Fitting a minibinder to a DUF6265 protein

The surface this binder covers is a stretch of beta strands and neighbouring loops, with both greasy and charged side chains. It belongs to the target, a DUF6265 family protein from Sphingomonadaceae. Every structure here, and every verdict on whether binding rises, falls or holds, is computed rather than measured.

Target sequence: MHFWIPILALAALPASSLAGVADETRSAAPGVAPPAASIESLAWLEGSWHGPGLGGDATEVYAAPEAGQITGHFTQTQKGKVAFYELIQIVPVGRSLAYRLRHFNADLTGWEDKTGKPESFPLVAMEKDAVHFDGLSMRRLGPNRIDVWVRIDGKAPREVLFSYTRTR

Starting minibinder, 71 residues: MIFNFSDEAIEEFIEDAIDDDDFADIYELIEEDDLDEAEDRLDELFDENPDEGFYIAVFAQMLERARRRQR

This is the structural model for those sequences.
């Protein structure tokens, strides 16, 4: 788990010595309304996706749009064991969308049990081949490849990559 | 932040993480309320290990909670 591969930053690479600097994710701006969007624009997420992330492996699953939303789930594995799960929704909020989720331990006890409320991330931007929620960006690289970038908050921007290949 | 660890999850994952000397040092800085230094060290560690983000996310949230308690 603590075996880390340092990034060898070459002078010719732009901020490459700053591996993990947030460059793909977007942040919601105070006072800016989320853009209008249709859940059907995200139908390309449907399927099962697997790949490396967070120094382990992850699986992310999205259903086809149904009843005005997309449901999904996520599993993070570290050293061959489940670290946590997510139950996911992408739902309309006003004329826009939000990405909502709750986290669970391997025994299904929930991280949000004390508040009883899911985490919610408003839509920030929609591109031809990408969708940006606050701190969570998903880029379609092809019919069987997506990259998902997630921001880790801090003084300096940090982001991590889940490099997914479709398994179904 | 999409990684919104519970307090219990933070405690458990920190116990795993501090077997590593770098994370143990950051833990001690947080316990001593040297939060700016702890964050600088965490940033350096992530810069060197961008593919290994799990414990970075755990410690980032521990730092955020520590900063909220200081105000």
């Amino acid at each position: 788990m603590h075996f880390w591969i340092p990034i060898l930053a070459l002078a010719a690479l732009p901020a490459s010595s700053l591996a993990g600097v947030a460059d793909e994710t977007r942040s919601a701006a105070p006072g800016v309304a989320p853009p209008a969007a249709s859940i059907e624009s995200l139908a390309w997420l449907e399927g099962s996706w697997h790949g490396p992330g967070l120094g382990g492996d992850a699986t992310e699953v999205y259903a086809a749009p149904e009843a005005g939303q997309i449901t999904g789930h996520f599993t993070q594995t570290q050293k061959g064991k489940v670290a946590f799960y997510e139950l996911i929704q992408i739902v309309p909020v006003g004329r826009s969308l939000a990405y909502r989720l709750r986290h669970f331990n391997a025994d299904l006890t929930g991280w949000e049990d004390k508040t009883g409320k899911p985490e919610s991330f408003p839509l920030v931007a929609m591109e031809k081949d990408a969708v940006h929620f606050d701190g969570l960006s998903m880029r379609r690289l092809g019919p069987n490849r997506i990259d998902v970038w997630v921001r880790i908050d801090g003084k300096a921007p940090r982001e991590v990559l889940f490099s997914y290949t479709r398994t179904r | 932040m999409i990684f919104n660890f519970s307090d219990e999850a933070i405690e458990e994952f920190i116990e795993d993480a501090i077997d590593d000397d770098d994370f143990a040092d950051i833990y001690e800085l947080i316990e001593e309320d040297d939060l700016d230094e702890a964050e600088d060290r965490l940033d350096e560690l992530f810069d060197e290990n961008p593919d290994e983000g799990f414990y970075i996310a755990v410690f980032a949230q521990m730092l955020e909670r520590a900063r909220r308690r200081q105000r």

Mutations are always in the binder. Each design is built on, and compared with, the best design so far, and only improvements are carried forward.

Q: Is the combination F3M, D20F, F23Y and D43E a gain or a loss for binding?

A: A predicted loss. Binder F3 starts among target L54, F84, V150, I152 and F162, and binder D43 forms a salt bridge with target R158. The other mutated positions have no steady contact. The variant cannot be placed reliably, so the cause stays open.

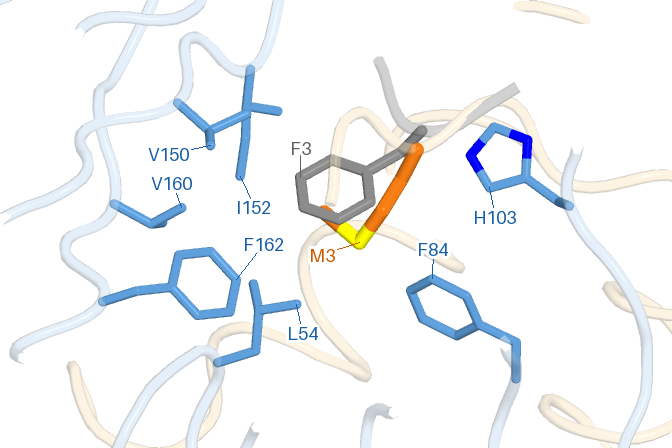
F3M, with the old side chain gray, the new one orange, and target residues including L54, F84 and I152 blue. Each close-up shows one of several predicted models, with close polar atoms joined by dashes; some don't hold up in repeat predictions, and the text doesn't count them.

Q: How do A60L and Q70N affect affinity?

A: They have no discernible predicted effect. Leucine 60 rests against target R158, which alanine only grazed, but binder E39 loses its salt bridge to that arginine, perhaps an even trade. Position 70 stays out of contact.

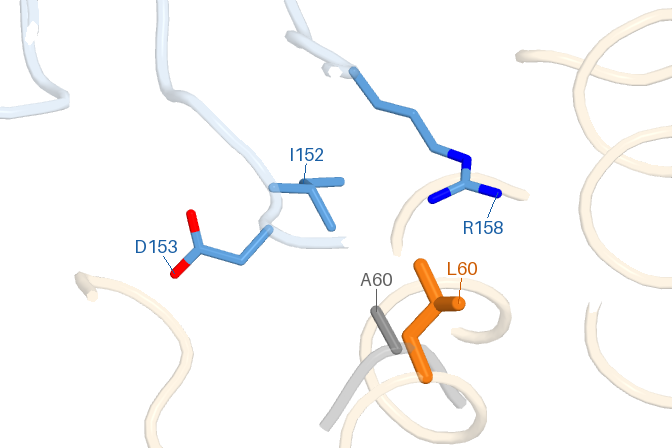
A60L beside target I152, D153 and R158.

Q: What do F3L and N49Q do to affinity?

A: Predicted affinity holds steady. The smaller leucine keeps target L54, V150 and I152 but gives up F84 and F162. The binder shifts and its M1 reaches target F74, F84 and E86, possibly compensating. Position 49 has no steady contact either way.

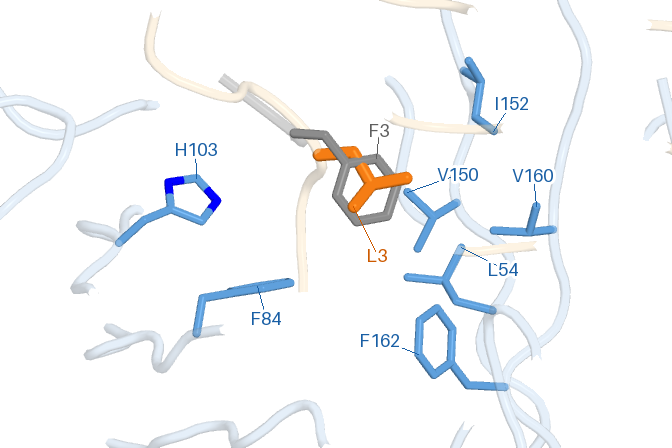
F3L among target L54, F84, V150, I152 and F162.

Q: Do F5D, E8D, L42I and A60D add up to a gain or a loss?

A: A large predicted loss, with no dependable model of the complex. Binder F5 had leaned on target W111 and binder E8 had paired with target K114, while positions 42 and 60 only brushed the target. Putting charge where nonpolar side chains sat may be costly, but no mutation is isolated.

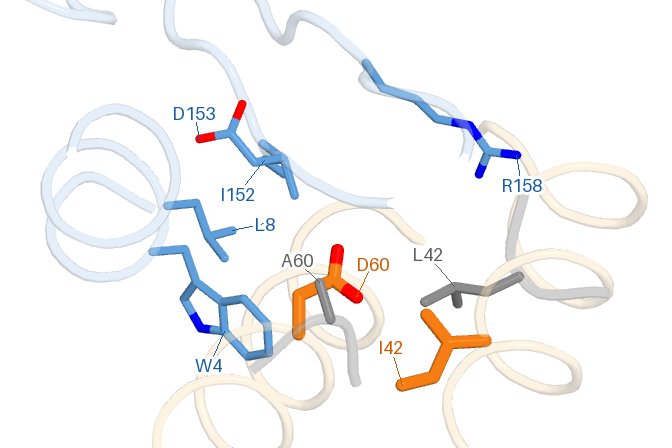
A60D and L42I with target I152, D153 and R158.

Q: What is the effect of G53L on affinity?

A: Computed affinity is about the same. The leucine, in the fourth helix, settles against target A19, L54 and V160. However, the binder shifts, losing its E39 salt bridge to target R158, its F46 contact with target V160 and its D51 backbone hydrogen bond to target G55. These changes may cancel.

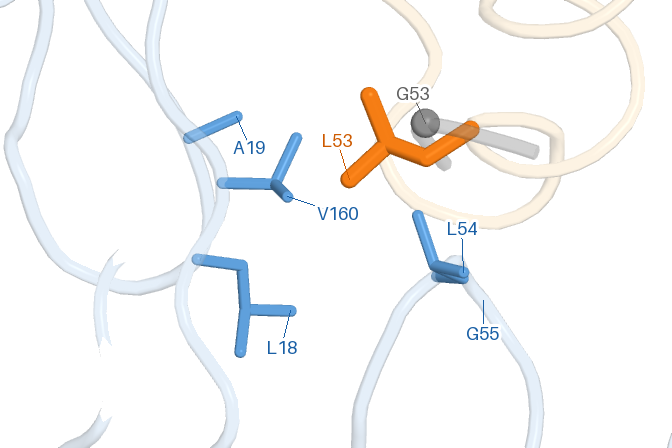
G53L near target A19, L54, G55 and V160.

Q: What do D16N, D20P, D43E and L45A do to affinity?

A: They lower predicted affinity sharply, and no trustworthy pose emerges. Only D43 had a steady target partner, R158. Proline's rigidity or the loss of leucine's bulk could also disturb the binder's own fold.

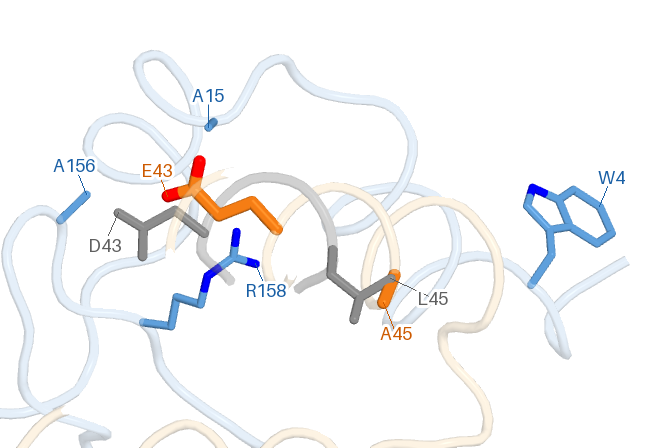
D43E and L45A with target A156 and R158.

Q: Is D47K with E64Y a gain or a loss?

A: A predicted gain, and this becomes the best design so far. Neither helical position holds a steady target contact before or after, and binder M1 slips off target I152. The contacts do not explain the improvement.

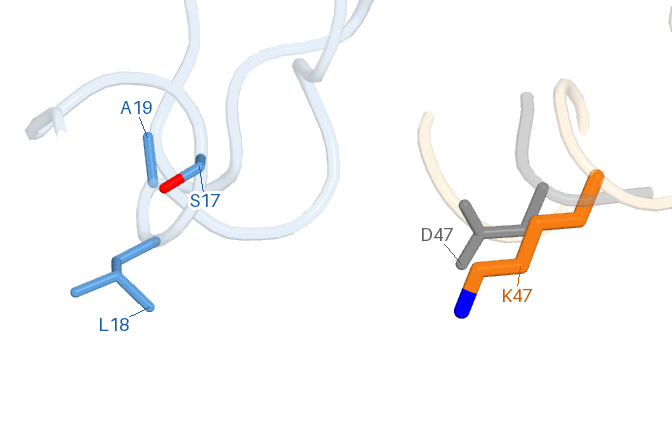
D47K with target S17, L18 and A19.

Q: How do M1V, I2V, F3L and G53L affect affinity?

A: Predicted affinity increases, and all four are kept. Where M1 had no steady partner, V1 nestles against target E60, F74, E86 and F162, its backbone hydrogen bonding to target E60 and Y99. V2 retains target L101 and a backbone bond to H103, adding a bond to E86 and packing against Y99 and F121. L3 touches fewer residues than F3 did, while L53 reaches target L54 and V160. Elsewhere, binder D36 pairs with target K155, binder Y64 meets target D153, and binder N4 lets go of target E119.

F3L and G53L each appeared earlier without benefit, so the valines or the combination may be responsible. Smaller side chains plausibly let this end of the backbone lie closer.

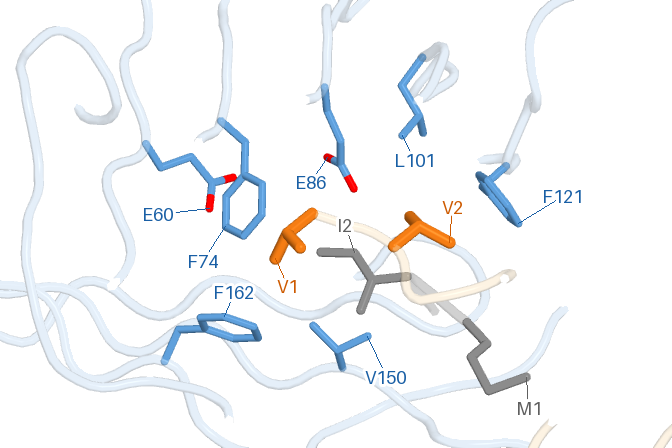
M1V and I2V with target E60, F74, E86 and L101, the old binder laid onto the new pose.

Q: What does N4I do to affinity?

A: It raises predicted affinity and is carried forward. In this loop position, asparagine was only skimming the target, whereas isoleucine lies against target E119. Even glutamate has a nonpolar stem, which probably suits a hydrophobic neighbour better than an amide that has lost its hydrogen bond.

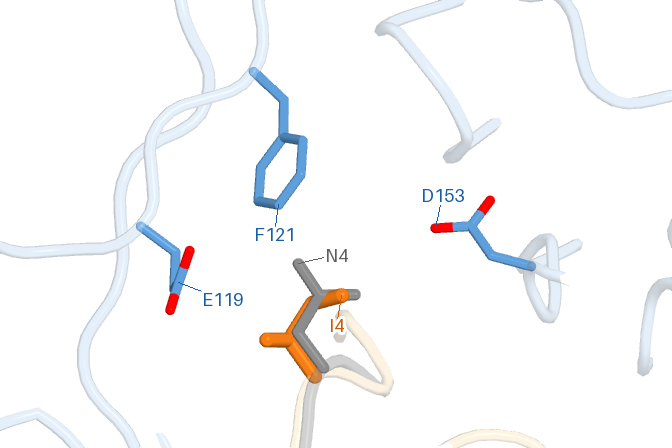
N4I beside target E119, F121 and D153.

Q: Is A9I with D43Y a gain or a loss?

A: A large predicted loss. Tyrosine 43 still touches target R158 but cannot replace the salt bridge. Isoleucine 9 stays on target W111 while binder S6 comes off it, which may signal crowding. Either mutation could be to blame.

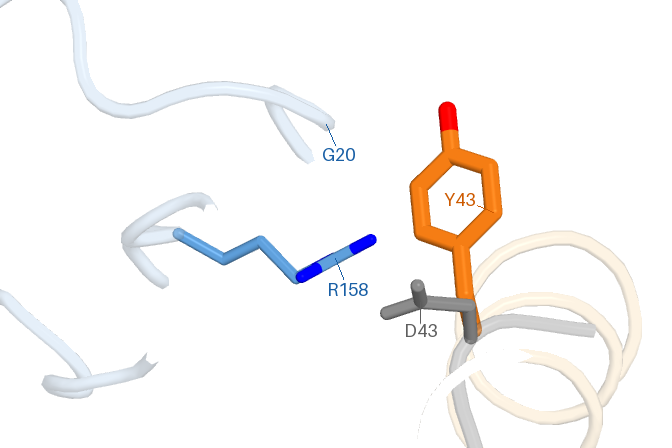
D43Y with target G20 and R158.

Q: What is the effect of E8D on affinity?

A: The prediction shows no discernible effect, so E8 stays. The shorter aspartate, in the first helix, stops packing against target K114 but keeps the salt bridge, suggesting that either acid will serve.

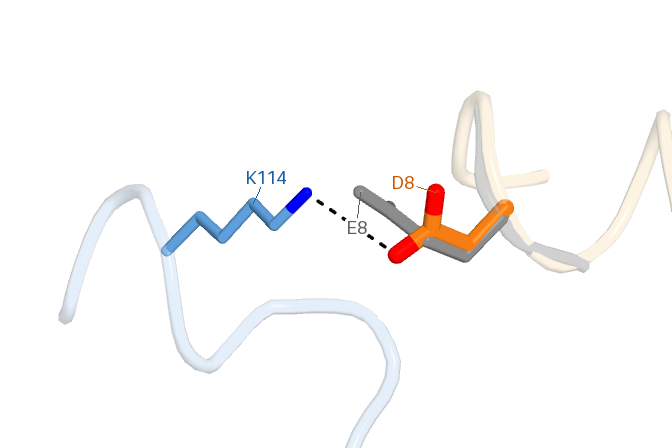
E8D next to target K114.

Q: What do F5M, L42I, F46Y and Y64H do to affinity?

A: They lower computed affinity greatly. Tyrosine 46 keeps target R158 and hydrogen bonds to the backbone of target E159, but abandons target A19 and G20. Binder L53 also leaves A19. Positions 5 and 64 retain target W111 and D153 respectively, and position 42 remains marginal. Lost packing around A19 is one possible cause.

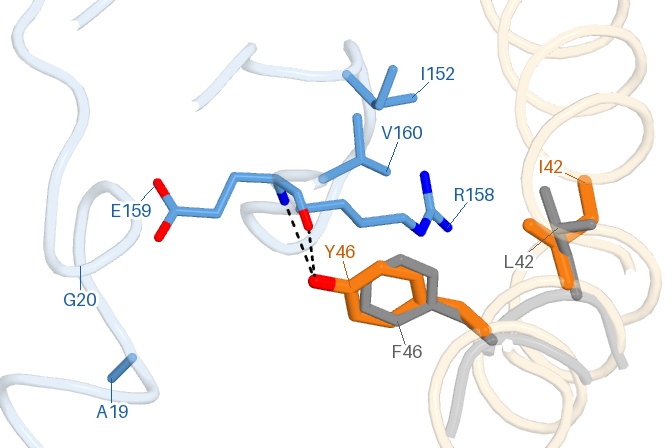
F46Y and L42I with target A19, G20, R158 and E159.

Q: Do F13M, E39S, L42F and P50L make a gain or a loss?

A: A large predicted loss, and the binder's placement becomes uncertain. F13 had rested on target W111, and E39 had a salt bridge to target R158 that serine cannot make. Positions 42 and 50 hardly met the target, though they may help shape the binder.

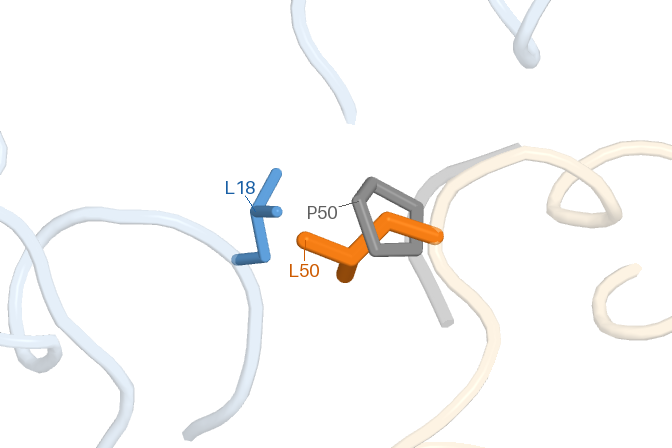
P50L with target L18.

Q: How do I4Y and F46E affect affinity?

A: Predicted affinity decreases steeply. Tyrosine 4 still lies on target E119. Glutamate 46 forms a salt bridge with target R158 but loses the ring's packing against it and against A19 and G20, and binder L53 leaves target V160. The new charge pair may be poor payment for that packing.

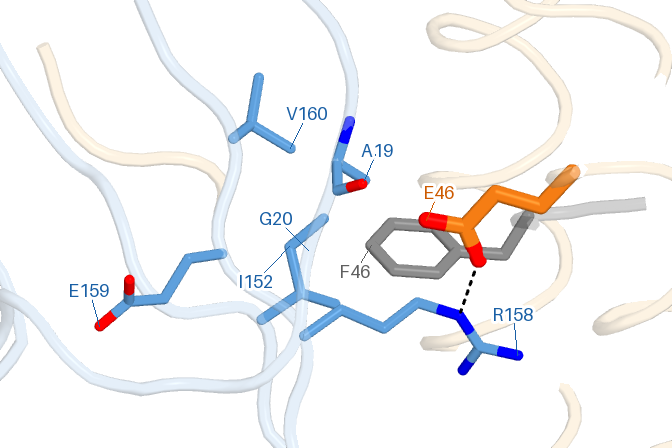
F46E with target A19, G20, R158 and V160.

Q: What do V1E and I4A do to affinity?

A: They cut modelled affinity heavily. Residue 1 leaves its niche and backbone bonds, ending up beside the like-charged target D153. Binder V2 loses target E86, Y99 and L101, although alanine 4 still touches target E119. Repulsion from target E60 and E86 plausibly drives the glutamate out.

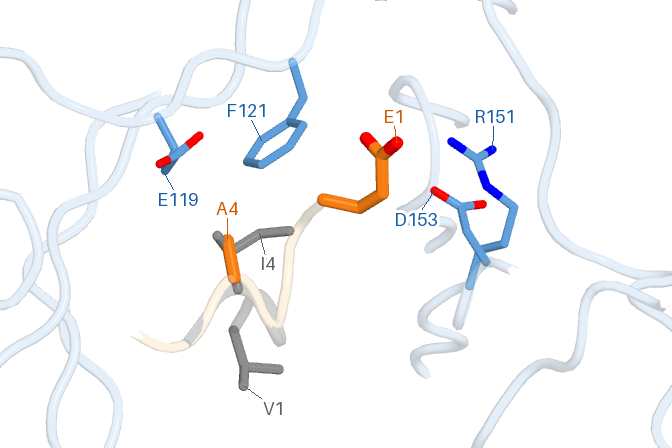
V1E and I4A with target E119, F121 and D153, the old binder laid onto the new pose.

Q: Is the set S6F, D36Q, D43E and F54Q a gain or a loss?

A: A large predicted loss, without a reliable bound arrangement. Each position had a job: S6 touched target W111, D36 and D43 paired with target K155 and R158, and F54 covered target L54, Q78, A83 and F84. The damage cannot be apportioned.

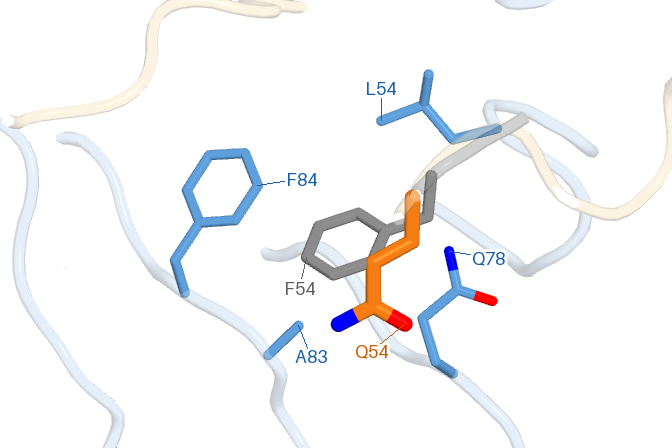
F54Q with target L54, Q78, A83 and F84, the variant laid onto the earlier design's pose.

Q: What is the effect of F13Y and F46E on affinity?

A: Predicted affinity falls a long way. Tyrosine 13 keeps target W111 and adds a hydrogen bond to the backbone of target A83. Glutamate 46 again trades packing for a salt bridge with target R158, and binder L53 loses target A19. Its presence in two poor designs makes F46E the likelier cause, though it is never tested alone.

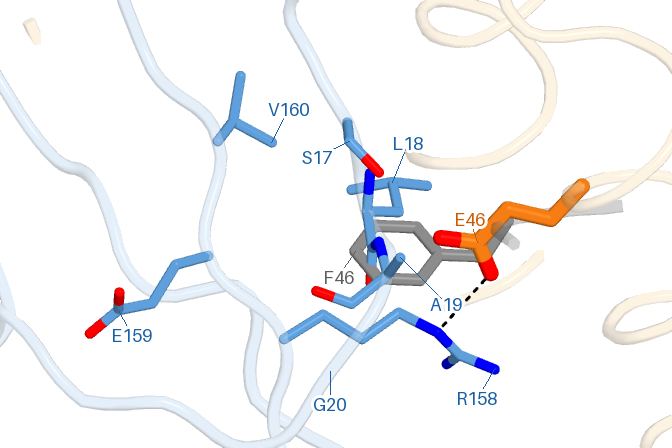
F46E with target A19, G20, R158 and E159.

The best design overall is the one that adds N4I. It carries M1V, I2V, F3L, N4I, D47K, G53L and E64Y, and is predicted to bind far better than the start.

Final sequence: VVLIFSDEAIEEFIEDAIDDDDFADIYELIEEDDLDEAEDRLDELFKENPDELFYIAVFAQMLYRARRRQR

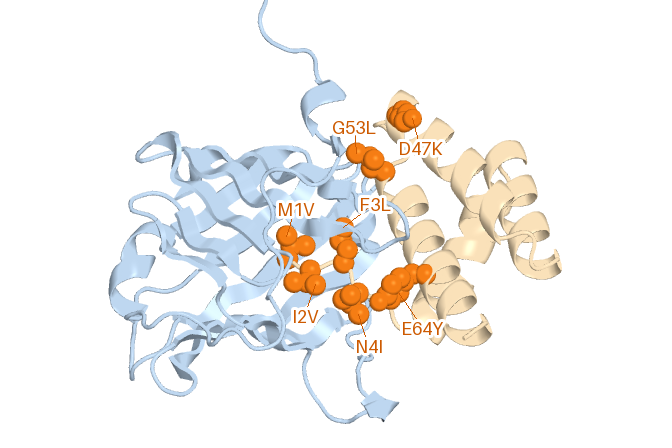
The whole final complex, target pale blue and binder pale orange, with side chains that differ from the start as orange spheres.

What does this target want? The predictions favor aliphatic side chains at binder positions 1 to 4, with the backbone of the first two hydrogen bonding to target E60, E86, Y99 and H103. Isoleucine 4 is the only gain traced to a single mutation. Binder F5, S6, A9 and F13 gather around target W111, while F46, L53 and F54 supply hydrophobic packing from the later helices. K47 and Y64 are favored as a pair, for unclear reasons.

Acidic binder residues suit the target's positive charges: either acid at position 8 for K114, D36 for K155, and E39 and D43 for R158. The predictions argue against an acid at position 1, a more polar replacement for F46, and replacing D43, even with glutamate, although each of these warnings comes from designs with several mutations.